Designing a helical minibinder for an eCIS core domain

How can a small helical protein hold on to a surface of aromatic rings, short hydrophobic side chains and long, positively charged ones? Its nonpolar groups must fit closely enough to exclude water, and any polar group it buries needs a partner. The target posing this problem is an eCIS core domain-containing protein from Hahellaceae. All structures and outcomes here are computed, and none has been checked by experiment.

Target sequence: MVYSLDARRHCTPVQASFLGGPMTVRLLRPGRPLPEEVKTTLAPYIAEIDLQRARTHIGIPWYVYGKPCAFTFGHHIYFAPGRYDPESPNGIALIAHELKHVQQFREDGRAGMSANYLYQYAKGRMRRKGHYAAYLDIAYEEAARSLQARVAADLIS

Starting binder: NSEEEEAEKLMKRVFERIPRIVSPAAIQKYMVAMDKIFEELHEGKIDEREAKEKLASVVKRIQ

Here is the predicted structure of the unmutated complex.
Amino acid sequence: MVYSLDARRHCTPVQASFLGGPMTVRLLRPGRPLPEEVKTTLAPYIAEIDLQRARTHIGIPWYVYGKPCAFTFGHHIYFAPGRYDPESPNGIALIAHELKHVQQFREDGRAGMSANYLYQYAKGRMRRKGHYAAYLDIAYEEAARSLQARVAADLIS
Amino acid sequence: NSEEEEAEKLMKRVFERIPRIVSPAAIQKYMVAMDKIFEELHEGKIDEREAKEKLASVVKRIQ
């Protein structure tokens, strides 16, 4: 599980018309595989099994708090409208960030990752950190941010 | 300090009871409730003991 929880707190909210379409909601659940060019680009960073099984969606689920740029649960990655950009370095780096969460869900299981994630968040908040500071200190988020930064740097250079 | 260590142990026990069937909607409800409780704690409206009690109650209700 990502924090809804994406580090990009200033993302555009999901539009009402997007949420109001029942067929749109239906289509978002199956998702689409990653483009082959993205899989090739990210192969040095992400295990093949995670590249192959990831499913992308446009639209953040209605129950997700905080209006994030992207949200991951299991092997499903949801992007806010306009935030899925598989052709730019920063867009590919965001995809890598979410793929790291797909890997973490696979390695720790849905229940295990969810429990550890919530525990680490609560621990930071008990230490008097604000919501965002506690979120940044979650080990899963640190790892995803580190990969994202590396991918962006490699692709821009 | 030992108070932080005891709080950490309690929080671990609370989160070990997260339901085996985990839905993303349930996890989001936990996060929203936790954020509200911690904001009250940081504002001084409740103390740590009351915050822990509220957290345990939220985990128990969301099954």
């Amino acid at each position: 599980m990502v924090y809804s929880l994406d580090a990009r707190r200033h993302c555009t909210p999901v539009q009402a018309s997007f949420l109001g379409g029942p067929m749109t909601v239906r289509l978002l659940r199956p998702g689409r595989p990653l483009p082959e060019e993205v899989k090739t680009t990210l192969a040095p960073y992400i295990a093949e099994i995670d590249l192959q099984r990831a499913r992308t969606h446009i639209g953040i689920p209605w129950y997700v708090y905080g209006k994030p740029c992207a949200f991951t649960f299991g092997h499903h990655i949801y992007f806010a409208p306009g935030r899925y950009d598989p052709e730019s370095p920063n867009g590919i780096a965001l995809i890598a960030h979410e793929l790291k969460h797909v890997q973490q869900f696979r390695e720790d299981g849905r229940a295990g990752m969810s429990a550890n994630y919530l525990y680490q968040y609560a621990k930071g908040r008990m230490r008097r950190k604000g919501h965002y500071a506690a979120y940044l200190d979650i080990a899963y988020e640190e790892a995803a941010r580190s990969l994202q930064a590396r991918v962006a740097a490699d692709l821009i250079s | 300090n030992s108070e932080e260590e005891e709080a950490e142990k309690l929080m671990k026990r609370v989160f070990e009871r997260i339901p085996r069937i985990v839905s993303p909607a349930a996890i989001q409800k936990y996060m929203v409730a936790m954020d509200k409780i911690f904001e009250e704690l940081h504002e001084g409206k409740i103390d740590e003991r009351e915050a822990k009690e509220k957290l345990a109650s939220v985990v128990k209700r969301i099954q």

The 63-residue binder lays its first two helices against the target helix running from Arg110 to Arg127. Its second helix also reaches a neighboring patch around target Tyr63, Tyr65 and Phe73. Substitutions are always in the binder, and each variant is compared with the baseline, the best design up to that point.

1. What do Val22Ile and Ile27Phe do together? Predicted binding is improved. In the binder's loop, Val22 touches target Ala111, whereas Ile22 reaches Arg110 and Ser114. On the second helix, Phe27 keeps the old isoleucine's contacts with target Ser114 and Leu118, leaves Met1, and adds Val2, Phe73 and Tyr117. The ring plausibly fills this partly aromatic space more completely, though either substitution could be responsible. Both enter the baseline.

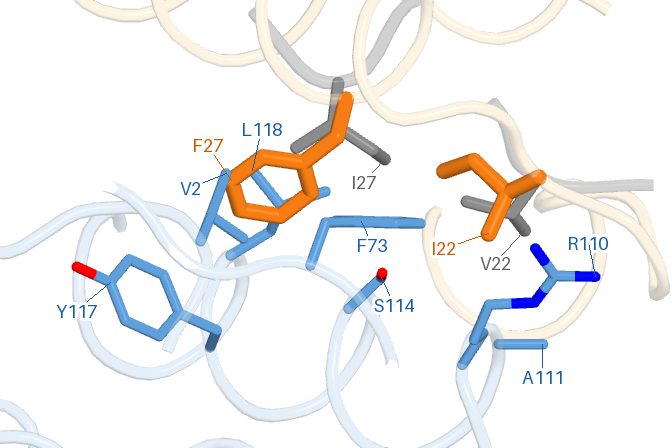
Ile27Phe and Val22Ile near target Phe73, Arg110, Ser114 and Tyr117, with old side chains gray, new ones orange and target residues blue. These views use one predicted model apiece and draw its polar contacts as dashes; the description keeps to bonds found in a majority of the models.

2. How does the binder respond to Phe27Glu with Asp35Tyr? It ranks far worse, and no reliable complex is predicted. Glutamate puts a charge where the ring lay among target Phe73, Tyr117 and Leu118, while tyrosine cannot reproduce the salt bridge from Asp35 to target Arg125. Burying that charge is a likely cost.

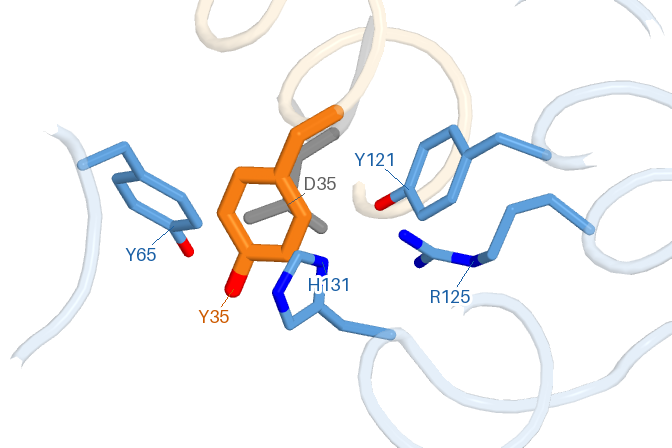
Asp35Tyr, laid onto the earlier design's pose, beside target Tyr65, Tyr121 and Arg125.

3. What follows from Ile22Tyr and Phe38Glu? The variant falls far behind in the prediction, with its placement uncertain. Binder Phe38, farther along the second helix, normally rests on target Ala122, Arg125 and Met126. Glutamate might pair with the arginine but offers little to the nonpolar surface, and tyrosine may crowd the loop.

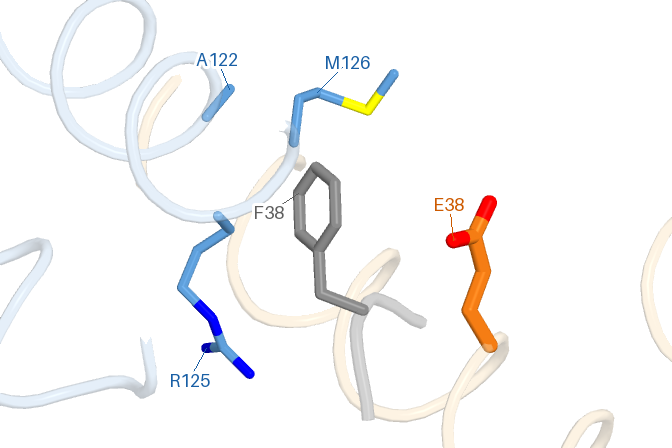
Phe38Glu, laid onto the earlier design's pose, with target Ala122, Arg125 and Met126.

4. And Gln28Leu combined with Phe38Ala? Predicted binding is greatly reduced, and the model finds no convincing arrangement. Binder Gln28 lies against target Tyr63 and Val64 and hydrogen bonds to the backbone of Tyr65, a bond that a leucine side chain cannot make. Alanine meanwhile removes the ring covering target Ala122 and Met126. Either loss could matter.

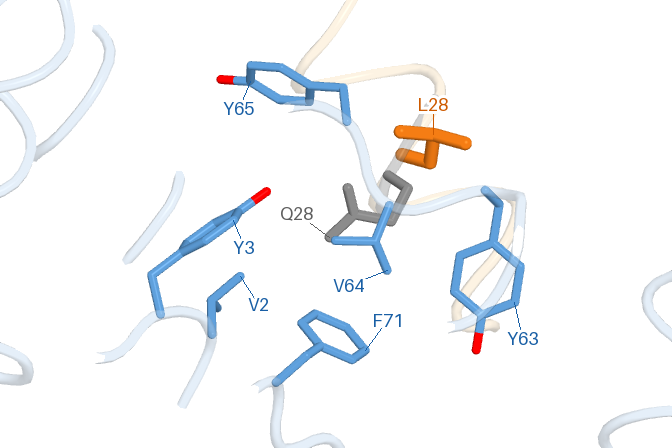
Gln28Leu beside target Tyr63, Val64 and Tyr65.

5. Where do Leu10Asn, Phe15Asn and Glu39Lys leave the design? It ranks worse, without a dependable bound structure. In the baseline, Leu10 and Phe15 on the first helix touch target Ala122 and Ala115, whose methyl groups offer asparagine no hydrogen bond. Lysine also replaces the salt bridge between binder Glu39 and target Arg125 with like charges, which probably repel.

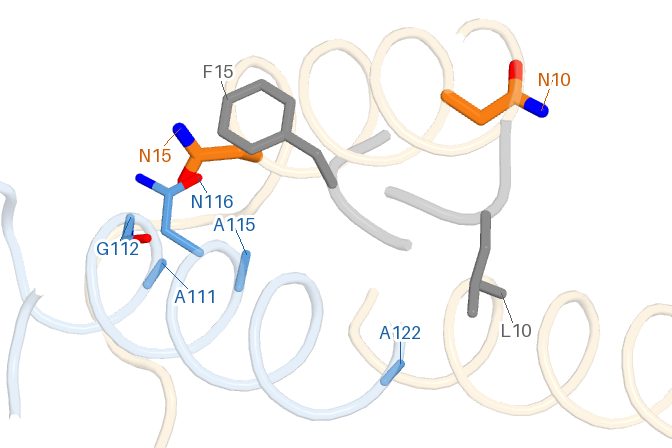
Phe15Asn and Leu10Asn near target Ala115, Asn116 and Ala122.

6. What comes of Ile22Asp, Pro24Ile and Phe38Leu? The design comes out far behind in the prediction and cannot be placed with confidence. Binder Pro24 normally nestles against target Tyr63, Phe71 and Phe73, where branched isoleucine may be too bulky. The variant also gives up Ile22's nonpolar contact with target Arg110 and Ser114, along with the ring at 38, so the cause remains open.

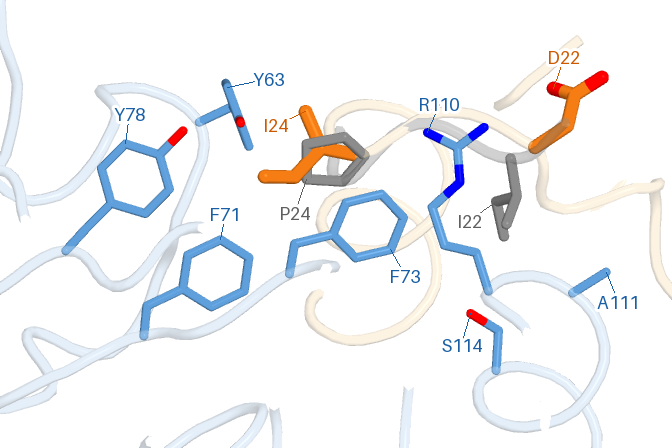
Pro24Ile and Ile22Asp with target Tyr63, Phe71, Phe73, Arg110 and Ser114.

7. How do Ala25Ser and Phe38Val fare? They rank far worse, yielding no trustworthy complex. Serine adds a hydroxyl where binder Ala25 meets target Tyr63, a modest change. Valine seems the likelier problem, since it has much less reach than phenylalanine across target Ala122, Arg125 and Met126 and is less suited to a helix.

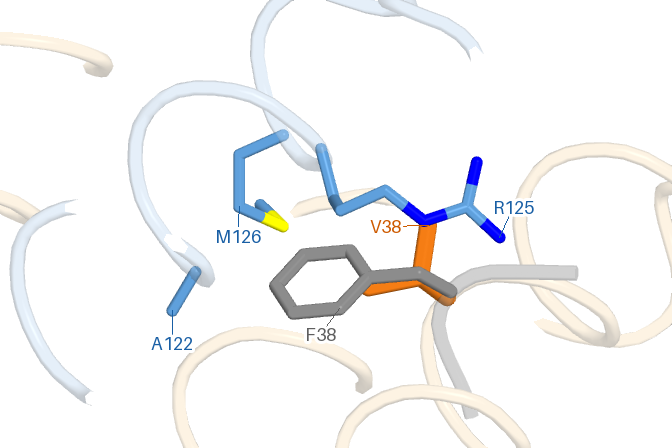
Phe38Val facing target Ala122, Arg125 and Met126.

8. What is the effect of Pro19Met with Ile22Val? Predicted binding is sharply reduced, and the binding geometry is unresolved. Binder Pro19 only grazes target Ala111, and valine at 22 is simply the starting residue, so the contacts hardly explain a drop this large. Proline may help shape the end of the first helix.

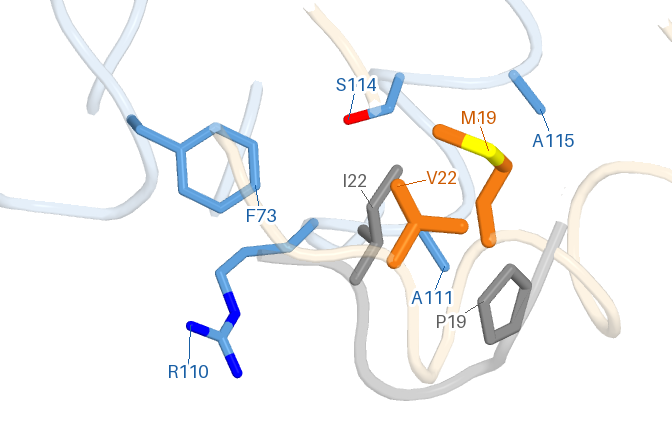
Ile22Val and Pro19Met near target Arg110, Ala111 and Ser114.

9. What does Pro24Lys do alone? It ranks far worse, with no credible docking. Here the cause is a single position: a compact side chain set against target Tyr63, Phe71 and Phe73 becomes long and charged. The aromatic cluster probably lacks room for lysine, or keeps its charge away from water.

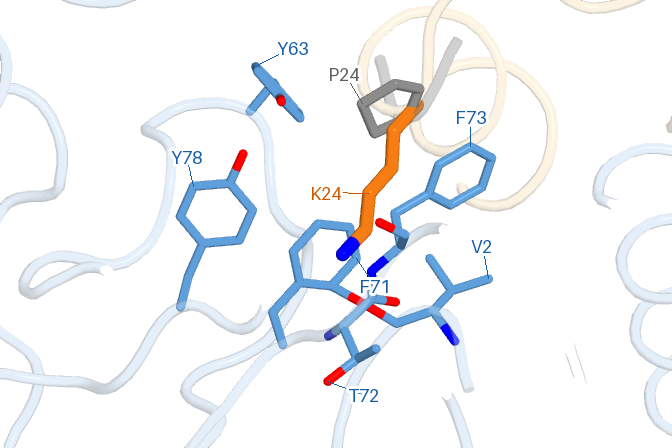
Pro24Lys, laid onto the earlier design's pose, among target Tyr63, Phe71 and Phe73.

10. What happens with Gln28Asn? Predicted binding is greatly improved. Asparagine preserves the contacts with target Tyr63 and Val64 and the hydrogen bond to the Tyr65 backbone, while adding a hydrogen bond to Tyr3 and contact with Phe71. Binder Phe27 now reaches target Tyr3, and binder Met31 trades target Tyr117 for Tyr65. An amide one methylene shorter seems to let the helix settle more snugly. Asn28 joins the baseline.

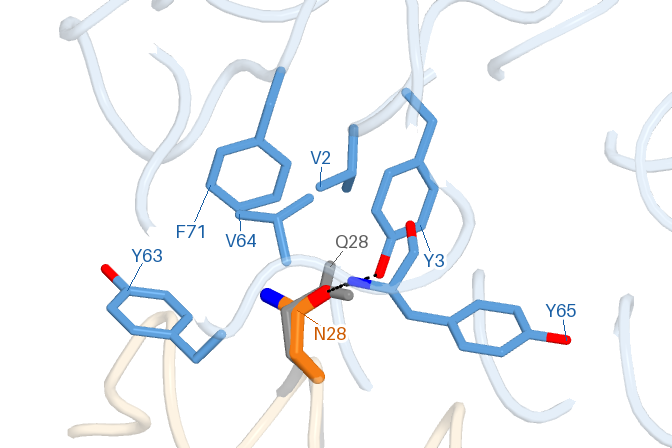
Gln28Asn with target Tyr3, Tyr63, Val64, Tyr65 and Phe71.

11. How does Ala25Glu with Tyr30Ile compare? The pair comes out ahead in the prediction. Position 25 still touches target Tyr63, position 30 still touches target Leu118, and binder Glu4 actually loses a salt bridge to target Arg127. Isoleucine may sit more neatly against leucine, but the contacts do not account for the gain. Both substitutions are carried forward.

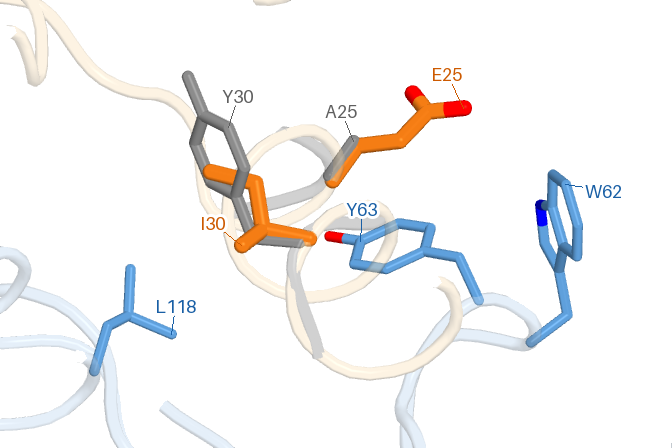
Ala25Glu and Tyr30Ile beside target Trp62, Tyr63 and Leu118.

12. What about Lys12Glu and Phe15Leu? This variant ranks worse. Position 12 touches target Tyr119 with either charge. Phe15, however, spans target Ala115, Leu118, Tyr119 and Ala122, and leucine retains only Tyr119. Binder Ile18 and Ile22 also lose their grip on the target helix. The smaller side chain may loosen this edge, and regaining the salt bridge from binder Glu4 to target Arg127 does not compensate.

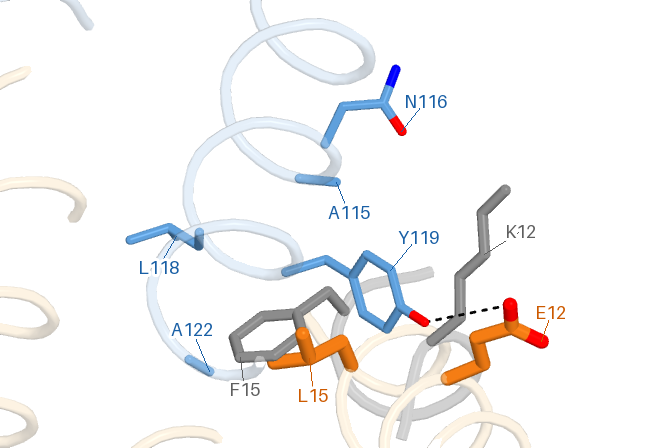
Phe15Leu and Lys12Glu along target Ala115, Leu118, Tyr119 and Ala122.

13. What does Arg20Leu do? Predicted binding is essentially unchanged. At the end of the binder's first helix, both side chains merely brush target Arg110 and Ala111. With so little surface involved, exchanging a charge for a hydrophobic group probably has little to act on. The baseline keeps Arg20.

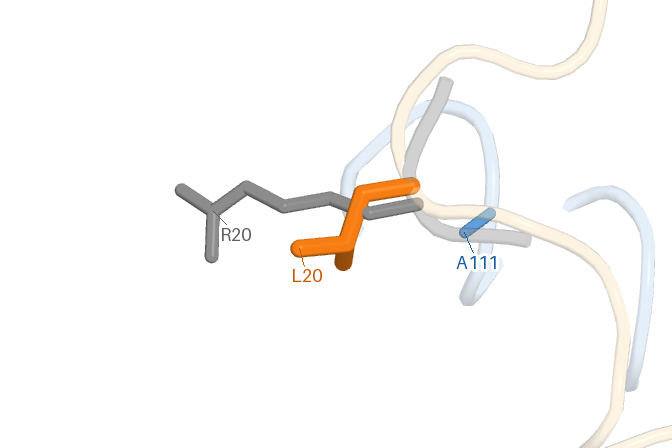
Arg20Leu near target Ala111.

14. How do Pro24Leu and Phe38Leu perform together? The design lands far behind in the prediction, lacking a well-defined complex. Leucine is bulkier than proline beside target Tyr63, Phe71 and Phe73, yet smaller and less flat than phenylalanine over Ala122, Arg125 and Met126. Both sites stay hydrophobic, which suggests that shape matters in at least one.

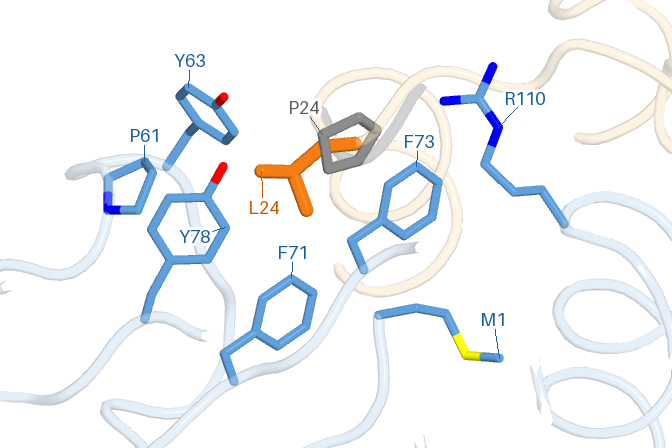
Pro24Leu near target Tyr63, Phe71 and Phe73.

15. What does Phe27Leu bring? It ranks far worse. Leucine still meets target Phe73, Ser114 and Leu118 and picks up Met1, but loses Val2 and Tyr117. Binder Met11, Met31 and Leu41 also shed contacts. Because this substitution stands alone, it supports the idea that the ring at 27 helps seat the whole binder.

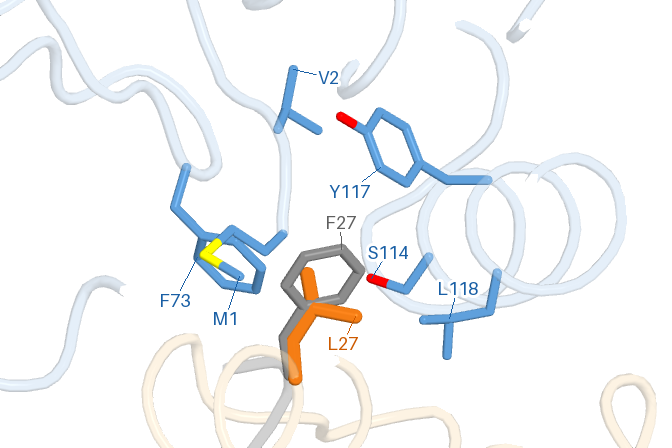
Phe27Leu among target Met1, Val2, Phe73, Ser114, Tyr117 and Leu118.

16. What results from Ile22Gln with Asn28Phe? Predicted binding is reduced. Gln22 exchanges nonpolar contact with target Arg110 and Ser114 for a hydrogen bond to Arg110. Phe28 lies against target Tyr63, Val64, Tyr65 and Phe71 but forfeits the bond to the Tyr65 backbone, and binder Phe27 slips off target Phe73. The added bulk may displace the helix, although the loop change could contribute too.

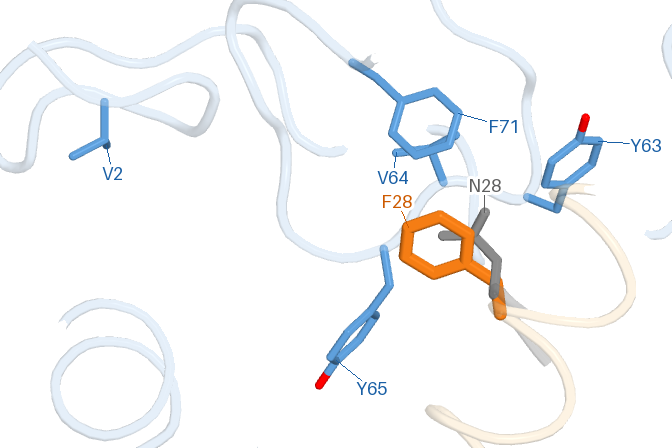
Asn28Phe against target Tyr63, Val64, Tyr65 and Phe71.

17. How does the combination of Arg20Lys, Pro24Ala and Asp35Ser turn out? It ranks better. Lys20 remains peripheral, and Ala24 touches the same target rings as proline, consistent with a site that suits small residues. Ser35 keeps aspartate's hydrogen bond to target Tyr65, but Arg125 loses its salt bridges with binder positions 35 and 39. Binder Leu41 and Ala51 gain contact with target Arg128 and Met126, respectively. The credit cannot be divided, and all three substitutions enter the baseline.

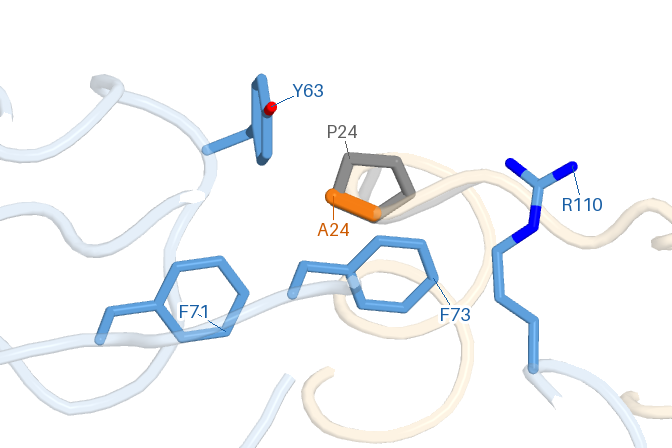
Pro24Ala beside target Tyr63, Phe71 and Phe73.

18. What do Met31Tyr and Glu48Leu do? In the prediction, they come out ahead. Tyr31 keeps methionine's contacts with target Tyr3, Tyr65, Leu118 and Tyr121 and extends to Tyr117 and His131, plausibly suiting these aromatic surroundings. On the third helix, Leu48 gives target Met126 a nonpolar neighbor in place of a charged one. Binder Glu3 and Glu6 also reach Met126, while binder Glu8 loses its salt bridge to target Lys123. Either substitution may help, and both are retained.

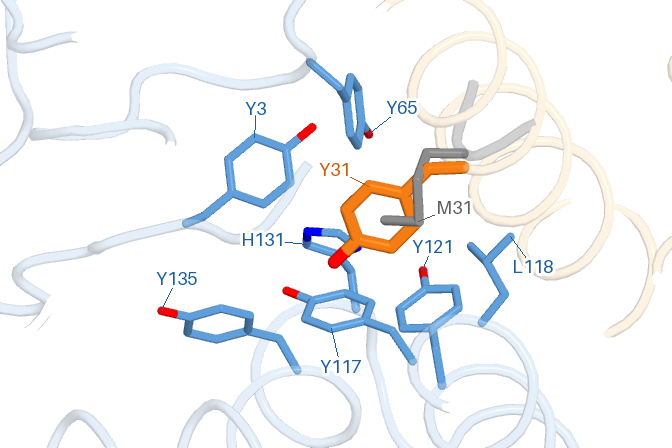
Met31Tyr among target Tyr3, Tyr65, Tyr117, Tyr121 and His131.

19. How does the binder take to Glu8Leu, Val32Ala and Phe38Met? Predicted binding is reduced. Leu8 spreads across target Tyr119, Ala122, Lys123 and Met126 but gives up glutamate's hydrogen bond to Tyr119. Ala32 still touches target Tyr65, and Met38 has the same partners as phenylalanine. The lost bond or thinner packing may be responsible, but the contacts do not settle it.

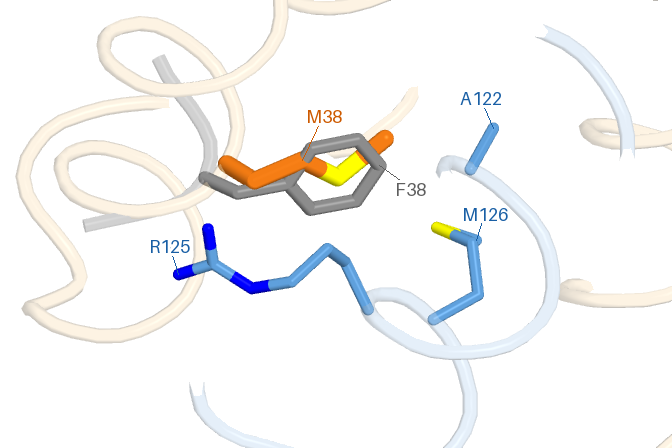
Phe38Met against target Ala122, Arg125 and Met126.

The best design overall is variant 18, which ranks far better than the start and has a confidently predicted interface.

Final binder: NSEEEEAEKLMKRVFERIPKIISAEAFNKIYVAMSKIFEELHEGKIDLREAKEKLASVVKRIQ

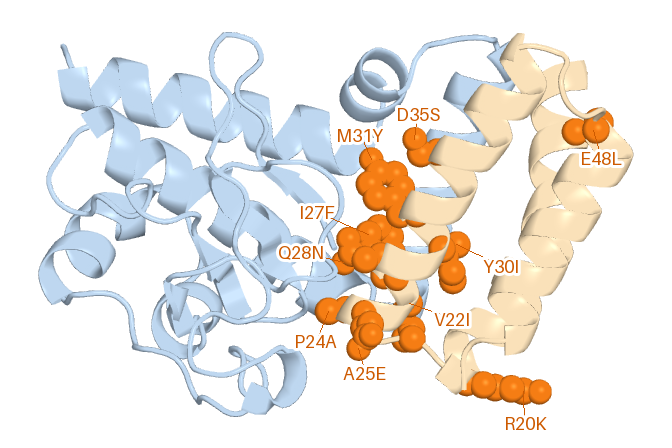
The final complex, with the target pale blue, the binder pale orange and side chains that differ from the start shown as orange spheres.

So what does this target want from a binder? The predictions favor a second helix with closely fitted side chains. The clearest preferences are phenylalanine at 27, against target Tyr117 and Leu118, and asparagine at 28, whose short amide bonds to target Tyr3 and the Tyr65 backbone. Position 24 appears to need a compact residue, alanine or proline, against target Tyr63, Phe71 and Phe73.

Evidence from combined substitutions also favors tyrosine at 31, isoleucine at 22, phenylalanine at 15 and 38 along the target helix, and leucine at 48 beside target Met126. Every variant that replaces Phe38 ranks worse, though none changes it alone. Polar links frame this core in the final model: binder Glu8 to target Tyr119, Ser35 to Tyr65, Glu39 to Arg125, and His42 to Arg125 and Arg128. Binder position 20 appears tolerant.

The predictions argue against bulk or charge at 24, against shrinking the phenylalanines or replacing them with polar groups, and against trading the amide at 28 for a hydrophobic side chain.